The target is an 8-oxo-dGTP diphosphatase from Mycoplasmatota, possibly a single domain of it: MMIFKYTLVFIKCEDEILLINREKPSWMGRWNGIGGRIEDGETPDECAKRELFEETGMVVDDLQCLAKVGWIISDDYETLGGMYCYLGEIDHSKKIHTPVKTDEGIIDWKKISWIMDEENTGIPDNIPTFLPGMLVGDYKTYLCKYLHKFDLLGETIEHSLEFPDIKIK

The starting binder is a nanobody, numbered sequentially along its chain: EVQLVESGGGLVQPGGSLRLSCVGSGRMSSIIIMGWYRQAPGQEPEFLARIVSRGITDYADSVKGRFTISRDLAKSTVYLQMDYLKPEDTAVYYCNALYADDVKLAWGQGTQVTVSS

Backbone model:
């Protein structure tokens, strides 16, 4: 079943992660990871590297896929979708200066303490669910349920469920 | 440097219960994840349970329904309640934590749990 059609990339430098605030649907309005749709004939790894380069100009060779994050709307399995989530780490000497306006939106380094703050509404609700496991190197597949039409920036109603009928390693 | 200290291990009969504690020396408000792992001799460490800064918990299938992670922010402590213990739960149990301030994973030194008649 081909439900993981997107990639999401986090680049970490020390205590910060590079995020983008997109100016176009579908993921506009909150700070999110770098990423996009996997193209025909492209592997998830290739997509992650391509999107990172296109959106930031960065090349990071050792991106690790540390999560798969799925979504479903109102238990409608026809709405199942998902993304491969990658983490890369760079040293300070390779840190690009931000904020920077790009064609896709604004990129900026954000403190992990800010990202994880319980009062923060500037990031998608699902990031605090899956990013901590990635940061400690624990691979896992997550399912996030939404009440209404697809909106990854919207309020989720359940987190960390196993996928029905499929268990992706 | 942040230090984590586990306690509450020991010898227990099959079907019994233990509660492990993990006390951190750093500020609990800066912890973004705390977890419990175990390692039997000659085996890789096994993830058991974690709790993240927003109170979301996660469990390995092998312990789901028997183990419960919780925390007391005022005491800078995370707990692992272990019920219906089996001989295969015998291992050294470790806690870890990731602090937002330095984003450095800290580990405890471990506490032995032995389940035997």
């Amino acid at each position: 079943m081909m439900i993981f059609k997107y990639t999401l990339v986090f680049i970490k430098c020390e205590d910060e992660i590079l995020l983008i605030n997109r100016e176009k649907p579908s993921w506009m309005g909150r700070w999110n990871g770098i990423g996009g749709r996997i193209e025909d004939g492209e592997t998830p790894d290739e997509c992650a590297k391509r999107e990172l380069f296109e959106e930031t100009g960065m090349v990071v060779d050792d991106l690790q896929c540390l999560a798969k994050v799925g979504w479903i709307i109102s238990d409608d399995y026809e709405t199942l979708g998902g993304m491969y989530c990658y983490l890369g780490e760079i040293d300070h000497s390779k840190k690009i200066h931000t904020p920077v306006k790009t064609d896709e939106g604004i990129i900026d380094w954000k403190k992990i303490s800010w990202i994880m703050d319980e009062e923060n509404t500037g990031i998608p609700d699902n990031i605090p669910t899956f990013l901590p496991g990635m940061l400690v190197g624990d691979y896992k597949t997550y399912l996030c349920k939404y009440l209404h039409k697809f909106d990854l920036l919207g309020e989720t109603i359940e987190h960390s469920l196993e996928f029905p009928d499929i268990k992706i390693k | 440097e942040v230090q984590l200290v586990e306690s509450g291990g020991g010898l227990v009969q099959p079907g019994g219960s233990l509660r492990l504690s993990c006390v951190g020396s750093g500020r609990m408000s800066s912890i973004i994840i705390m977890g419990w792992y175990r390692q039997a001799p000659g085996q890789e460490p096994e993830f058991l349970a974690r709790i993240v800064s927003r109170g979301i918990t996660d469990y390995a299938d092998s312990v789901k329904g028997r183990f419960t992670i919780s925390r007391d922010l005022a005491k800078s402590t995370v707990y692992l309640q272990m019920d219906y213990l089996k001989p295969e739960d015998t291992a050294v149990y470790y806690c870890n934590a990731l602090y937002a301030d330095d984003v450095k994973l800290a580990w405890g030194q471990g506490t032995q749990v032995t389940v035997s008649s």

The site centers on the target's helical residues Ile112, Ser113, Met116, Pro128, Thr129, Pro132, Leu135 and Val136, a largely nonpolar surface. Around them lie the target's acidic loop residues Asp15, Glu118 and Asp138, and strands bearing Lys12, Lys140, Tyr142 and His159. Every structure and outcome here is a computed view of the interface, not a laboratory measurement.

## Design 1: positions 56 and 102

The mutations are p.Ile56Tyr in CDR2 and p.Asp102Pro in CDR3. Ile56 grazes target Thr129, while Asp102 has no steady partner. Benchmarked against the starting binder, this design ranks higher for predicted binding and becomes the current lead.

Tyr56 rests against target Thr129 and Leu161, and Pro102 brushes target Asp15. The larger ring may fill open space, while proline may stiffen the loop and removes a charge near an acidic residue.

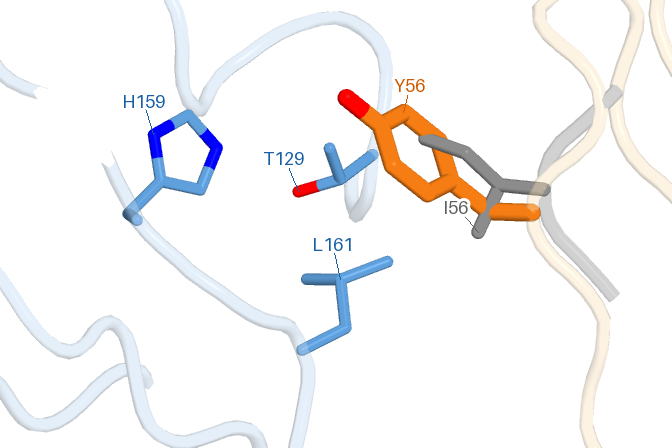
Position 56 in p.Ile56Tyr, with the old side chain gray, the new one orange, and target Thr129, His159 and Leu161 blue. Each close-up shows one of several predicted models, with close polar atoms joined by dashes; only those that persist from model to model count as bonds in the text.

## Design 2: positions 54, 57 and 101

This design combines p.Arg54Tyr, p.Thr57Ser and p.Asp101Glu. Arg54 hydrogen-bonds to the target's Asp117 backbone and lies against its Glu118 and Pro128. Thr57 has no lasting contact, and Asp101 hydrogen-bonds to target Ser113, close to Asp15. With these mutations, predicted affinity falls sharply.

Tyr54 keeps the packing but loses the hydrogen bond, Ser57 stays uninvolved, and Glu101 still bonds to target Ser113. Removing a positive charge beside acidic residues is a plausible cost.

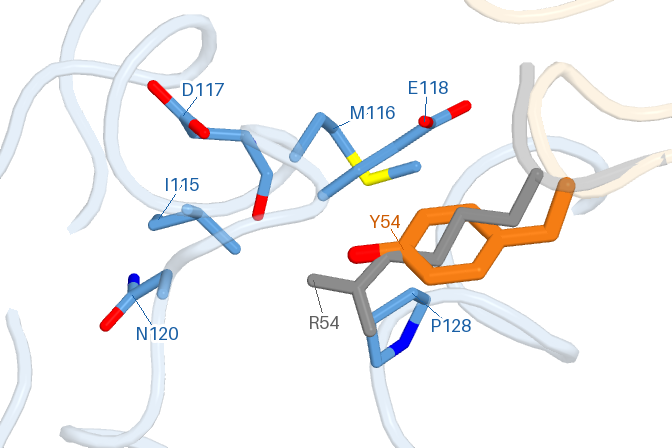
The p.Arg54Tyr mutation beside target Asp117, Glu118 and Pro128.

## Design 3: positions 32, 98 and 101

Here p.Ile32Phe and p.Leu98Ile accompany p.Asp101Tyr. Ile32 touches target Met116 and Pro132, Leu98 touches target Leu135 and Val136, and Asp101 bonds to target Ser113. For this binder, the combination greatly hinders predicted binding.

Phe32 additionally reaches target Ile112, Ile98 trades target Leu135 for Pro132, and Tyr101 keeps the hydrogen bond. The pose shifts, and framework Tyr37 and CDR2's Arg50 lose their bonds to target Asp138. The reshaped side chains may not fit the original orientation.

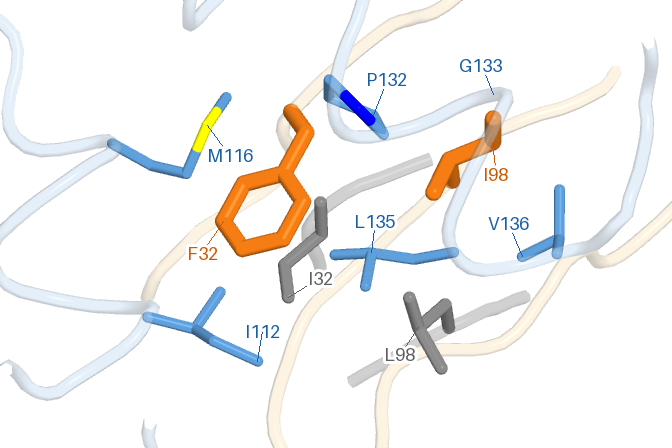
The p.Ile32Phe and p.Leu98Ile mutations among target Met116, Pro132, Leu135 and Val136.

## Design 4: positions 30 and 33

CDR1 receives p.Ser30Gln and p.Ile33Leu. Ser30 has no stable contact, and Ile33 sits on target Pro132. Against the current lead, the design ranks higher for predicted binding and replaces it.

Leu33 spans target Pro132 and Val136, while Gln30 finds no partner. Leucine may suit this nonpolar patch better, though binder Asp61 also gains a salt bridge with target Lys167.

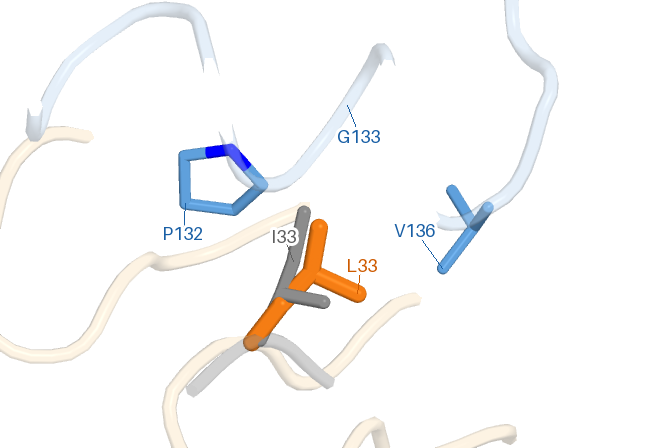
The p.Ile33Leu mutation near target Pro132 and Val136.

## Design 5: positions 28, 29 and 56

The mutations are p.Met28Asn, p.Ser29Val and p.Tyr56Leu. Met28 and Ser29 have no regular partners, while Tyr56 now lies against target Thr129 and Phe163. With these introduced, predicted affinity rises, and all three are carried forward.

Leu56 nestles against target Thr129, Tyr142 and His159, suggesting a good fit beside their strands. Asn28 and Val29 make no steady contact, but neighboring Gln30 now hydrogen-bonds to the target's Ser113 backbone, so CDR1 may contribute too.

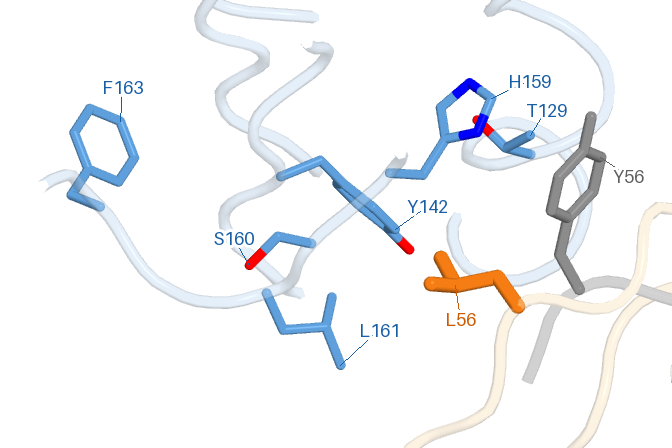
The p.Tyr56Leu mutation beside target Thr129, Tyr142, His159 and Phe163.

## Design 6: positions 53 and 100

This design pairs p.Ser53Thr with p.Ala100Lys. Ser53 hydrogen-bonds to target Glu118, and Ala100 rests on target Ser113. The pair is predicted to hinder binding severely.

Thr53 touches target Glu118 and Pro128 without the hydrogen bond. Lys100 stays on target Ser113, but binder Gln30 loses its hold there. Both positions may have little room for added bulk.

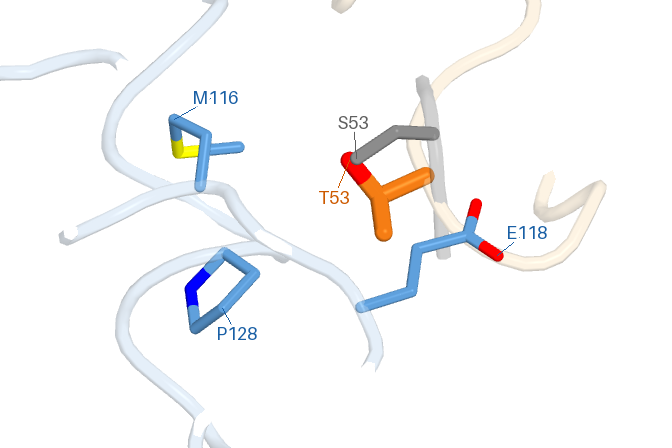
The p.Ser53Thr mutation near target Glu118 and Pro128.

## Design 7: positions 102, 103 and 105

CDR3 takes p.Pro102Ser, p.Val103Ala and p.Leu105Pro. Pro102 skims target Asp15, Val103 bonds to it through the binder backbone and also touches target Ile112, and Leu105 covers target Val136. The design ranks far below the current lead for predicted binding.

Ser102 makes no lasting contact, and Ala103 loses its packing, its backbone bonding to target Lys12 instead. Pro105 still meets target Val136. Reduced nonpolar coverage and an altered loop shape are likely costs.

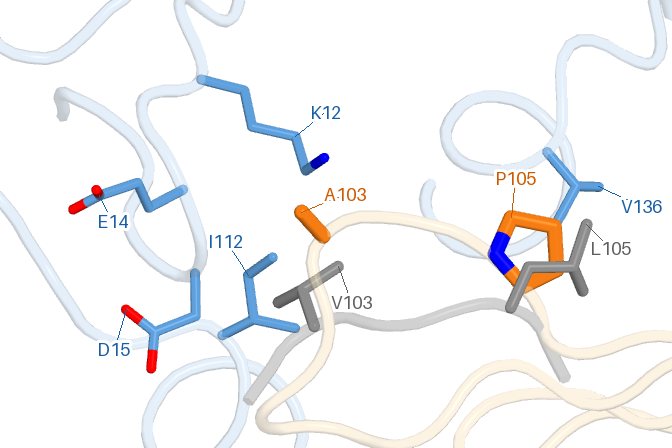
The p.Val103Ala and p.Leu105Pro mutations with target Lys12, Asp15, Ile112 and Val136.

## Design 8: positions 56, 103 and 105

The mutations are p.Leu56Arg, p.Val103Leu and p.Leu105Val. Leu56 contacts target Thr129, Tyr142 and His159, Val103 holds target Asp15 and Ile112, and Leu105 meets target Val136. With these changes, modelled affinity drops steeply.

Arg56 only grazes target Thr129 and His159, and Val105 scarcely reaches target Val136. Leu103 adds target Lys12 but loses the backbone bond. Looser packing where the two leucines were probably contributes.

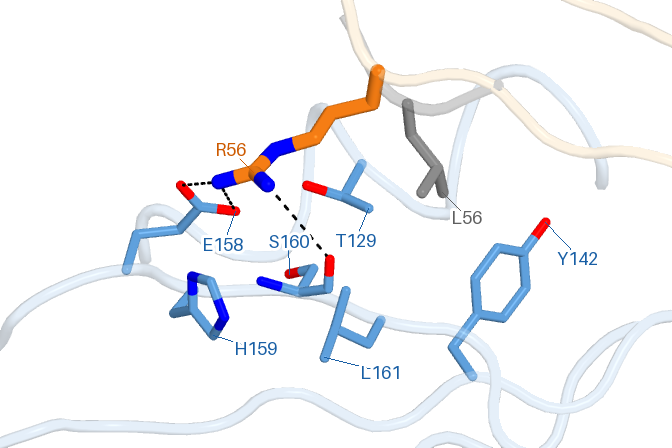
The p.Leu56Arg mutation beside target Thr129, Tyr142 and His159.

## Design 9: positions 30 and 56

Here p.Gln30Gly joins p.Leu56Ile. Gln30 bonds to the target's Ser113 backbone, and Leu56 lies against target Thr129, Tyr142 and His159. For this binder, the pair hinders predicted binding.

Gly30 loses contact, and Ile56 retains only target Thr129. Isoleucine branches closer to the backbone than leucine, which may keep it from the strands, though either mutation could be responsible.

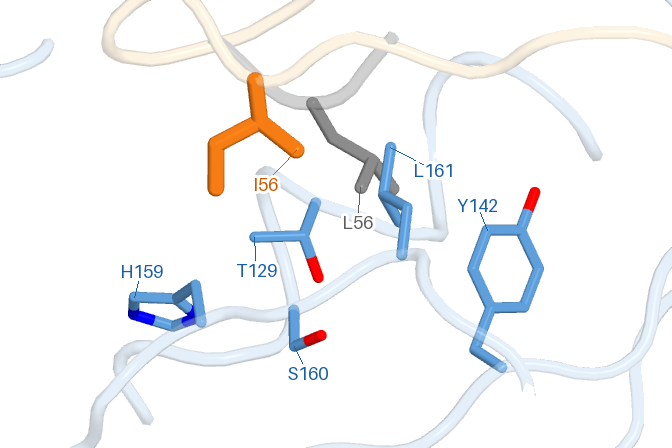
The p.Leu56Ile mutation near target Thr129, Tyr142 and His159.

## Design 10: positions 31, 99 and 101

This design combines p.Ile31Leu, p.Tyr99Asp and p.Asp101Asn. Ile31 and Tyr99 have no steady partners, while Asp101 sits near the like-charged target Asp15. It ranks above the current lead for predicted binding and takes its place.

Leu31 and Asp99 remain out of contact, and Asn101 brushes target Ser113. Asparagine keeps roughly aspartate's shape without the charge, plausibly easing repulsion. Binder Arg54 and Leu73 also settle against target Glu118.

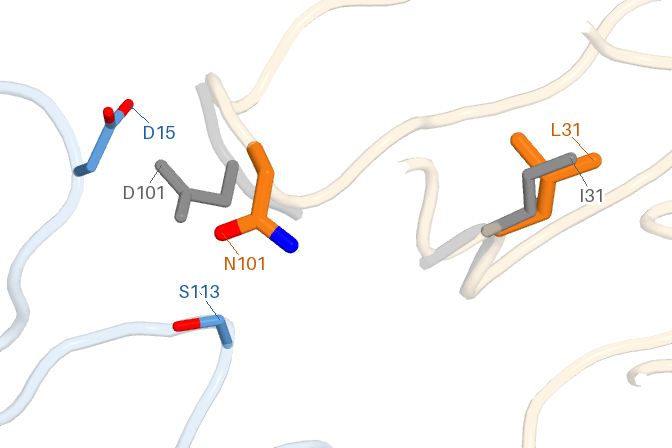
The p.Asp101Asn and p.Ile31Leu mutations, with target Asp15 and Ser113.

## Design 11: positions 52, 56 and 58

CDR2 receives p.Val52Ile, p.Leu56Met and p.Asp58Asn. Val52 touches target Thr129 and Pro132, and Leu56 now touches target Tyr142, His159 and Leu161. Asp58 forms a salt bridge with target Lys140 and leans on Leu161. With these introduced, predicted affinity falls.

Ile52 loses target Pro132, Met56 swaps target Tyr142 for Thr129, and Asn58 keeps only target Leu161. Binder Arg54 also loses its salt bridge to target Glu118. Several small losses may add up.

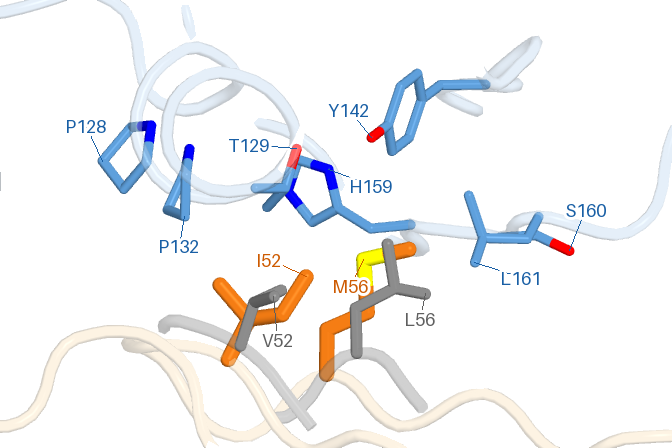
The p.Leu56Met and p.Val52Ile mutations among target Thr129, Pro132, Tyr142 and His159.

## Design 12: positions 53, 54 and 98

The mutations are p.Ser53Gly, p.Arg54Tyr and p.Leu98Gly. Ser53 rests on target Pro128, Arg54 pairs with target Glu118, and Leu98 spans target Pro132, Leu135 and Val136. Together they greatly hinder computed binding.

Both glycines make only glancing contact. Tyr54 lies against target Glu118, Asp125 and Pro128 but cannot form a salt bridge. Losing both charge pairing and central packing probably explains the drop.

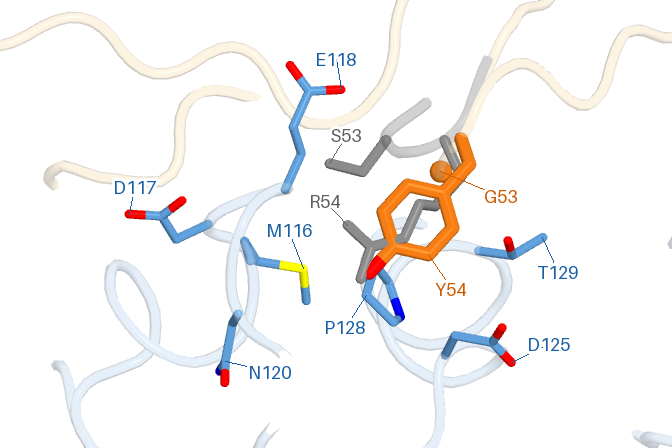
The p.Arg54Tyr and p.Ser53Gly mutations beside target Glu118, Asp125 and Pro128.

## Design 13: positions 58, 98 and 101

Here p.Asp58Asn accompanies p.Leu98Phe and p.Asn101Gly. Asp58 pairs with target Lys140, Leu98 covers target Pro132, Leu135 and Val136, and Asn101 skims target Ser113. Against the current lead, the design ranks far lower for predicted binding.

Asn58 loses contact, Phe98 additionally reaches target Ile112, and Gly101 grazes target Asp15. Binder Arg54 leaves target Glu118 for Asp125, and binder Val103 loses its backbone bond. The bulky ring or flexible glycine may unsettle CDR3.

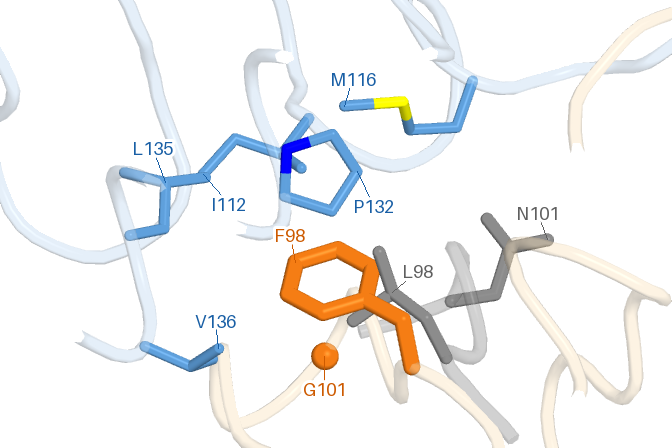
The p.Leu98Phe and p.Asn101Gly mutations, with the old binder laid onto the new pose, near target Ile112, Pro132, Leu135 and Val136.

## Design 14: positions 58 and 98

This design pairs p.Asp58Gln with p.Leu98Val. Asp58 contacts target Lys140 and Leu161, and Leu98 contacts target Pro132, Leu135 and Val136. Predicted affinity holds roughly steady, and the current lead stays.

Gln58 moves to target Phe163, and Val98 keeps only target Val136. Binder Ile32 and Val103 pick up target Pro132 and Leu135, respectively, perhaps compensating. The Asp58 salt bridge appears dispensable here, as does that of Arg54, which also disappears.

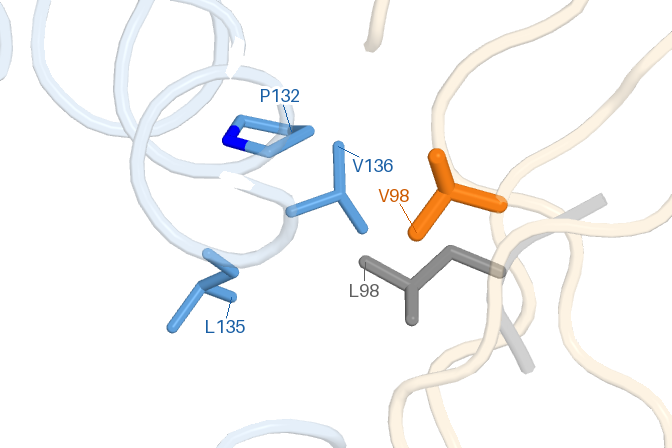
The p.Leu98Val mutation beside target Pro132, Leu135 and Val136.

## Design 15: positions 52 and 58

The mutations are p.Val52Leu and p.Asp58Gly. Val52 sits on target Thr129 and Pro132, while Asp58 meets target Lys140 and Leu161. For this binder, the pair strongly hinders predicted binding.

Leu52 leaves the helix for target Leu161, and Gly58 has no steady partner. Since design 14 tolerates losing the salt bridge, a poor fit at 52 or a more flexible backbone at 58 seems the likelier cause.

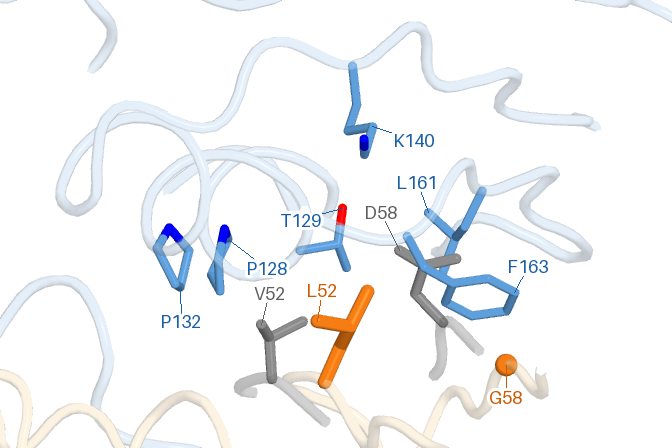
The p.Val52Leu and p.Asp58Gly mutations near target Thr129, Pro132, Lys140 and Leu161.

## Design 16: positions 33, 50 and 103

This design combines p.Leu33Trp, p.Arg50Asn and p.Val103Tyr. Leu33 touches target Pro132, Arg50 forms a salt bridge with target Asp138, and Val103 holds target Asp15 and Ile112. It ranks about level with the current lead for predicted binding and is not adopted.

The pose shifts. Trp33 spreads over target Pro132, Val136 and Asp138, Asn50 hydrogen-bonds to target Lys140, and Tyr103 adds target Lys12 but loses the backbone bond. Broader aromatic packing may offset the lost polar contacts.

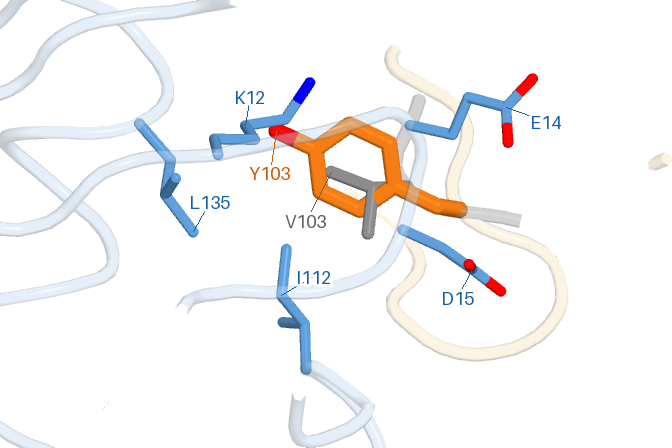
The p.Val103Tyr mutation beside target Lys12, Asp15 and Ile112.

## What the predictions favor

The best overall is design 10, which also carries the mutations retained from designs 1, 4 and 5. Its modelled interface is confident, and its predicted binding ranks far above the start.

Its sequence is: EVQLVESGGGLVQPGGSLRLSCVGSGRNVQLILMGWYRQAPGQEPEFLARIVSRGLTDYADSVKGRFTISRDLAKSTVYLQMDYLKPEDTAVYYCNALDANPVKLAWGQGTQVTVSS

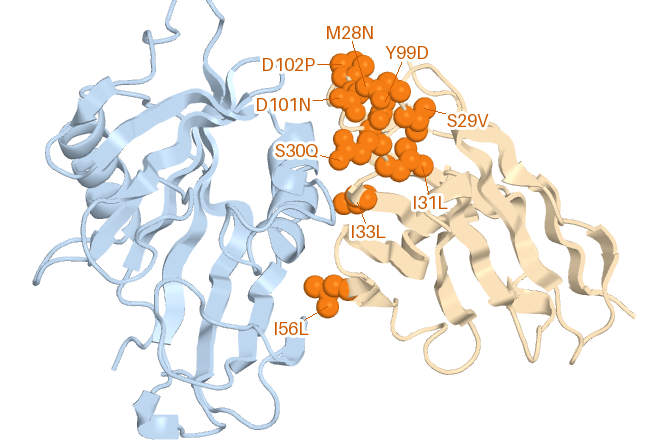
The final complex, with the target pale blue, the binder pale orange, and side chains that differ from the start as orange spheres.

Because mutations always come in groups, individual preferences remain inferences. The predictions favor moderately sized nonpolar side chains over the target's helices: binder Ile32 on Met116, Leu33 and Val52 on Pro132, Leu98 and Leu105 on Val136, and Val103 on Ile112. They also favor leucine at binder position 56, against target Tyr142, His159 and Leu161.

Around this core, the favored binder places Arg54 and framework Arg71 by target Glu118, Arg50 by target Asp138, Asp58 by target Lys140, and Gln30 at the target's Ser113 backbone. The salt bridges from 50, 54 and 58 can be lost when other contacts form. Small residues at binder positions 53 and 100, neutral Asn101 and Pro102 complete the pattern.

Designs fare worse in the predictions with tyrosine at binder position 54, larger residues at 52, shortened side chains at 105, or glycine in place of a contacting residue. Added bulk alone is an unreliable guide: phenylalanine at 32 or 98 touches more of the target, yet both designs carrying it rank far lower.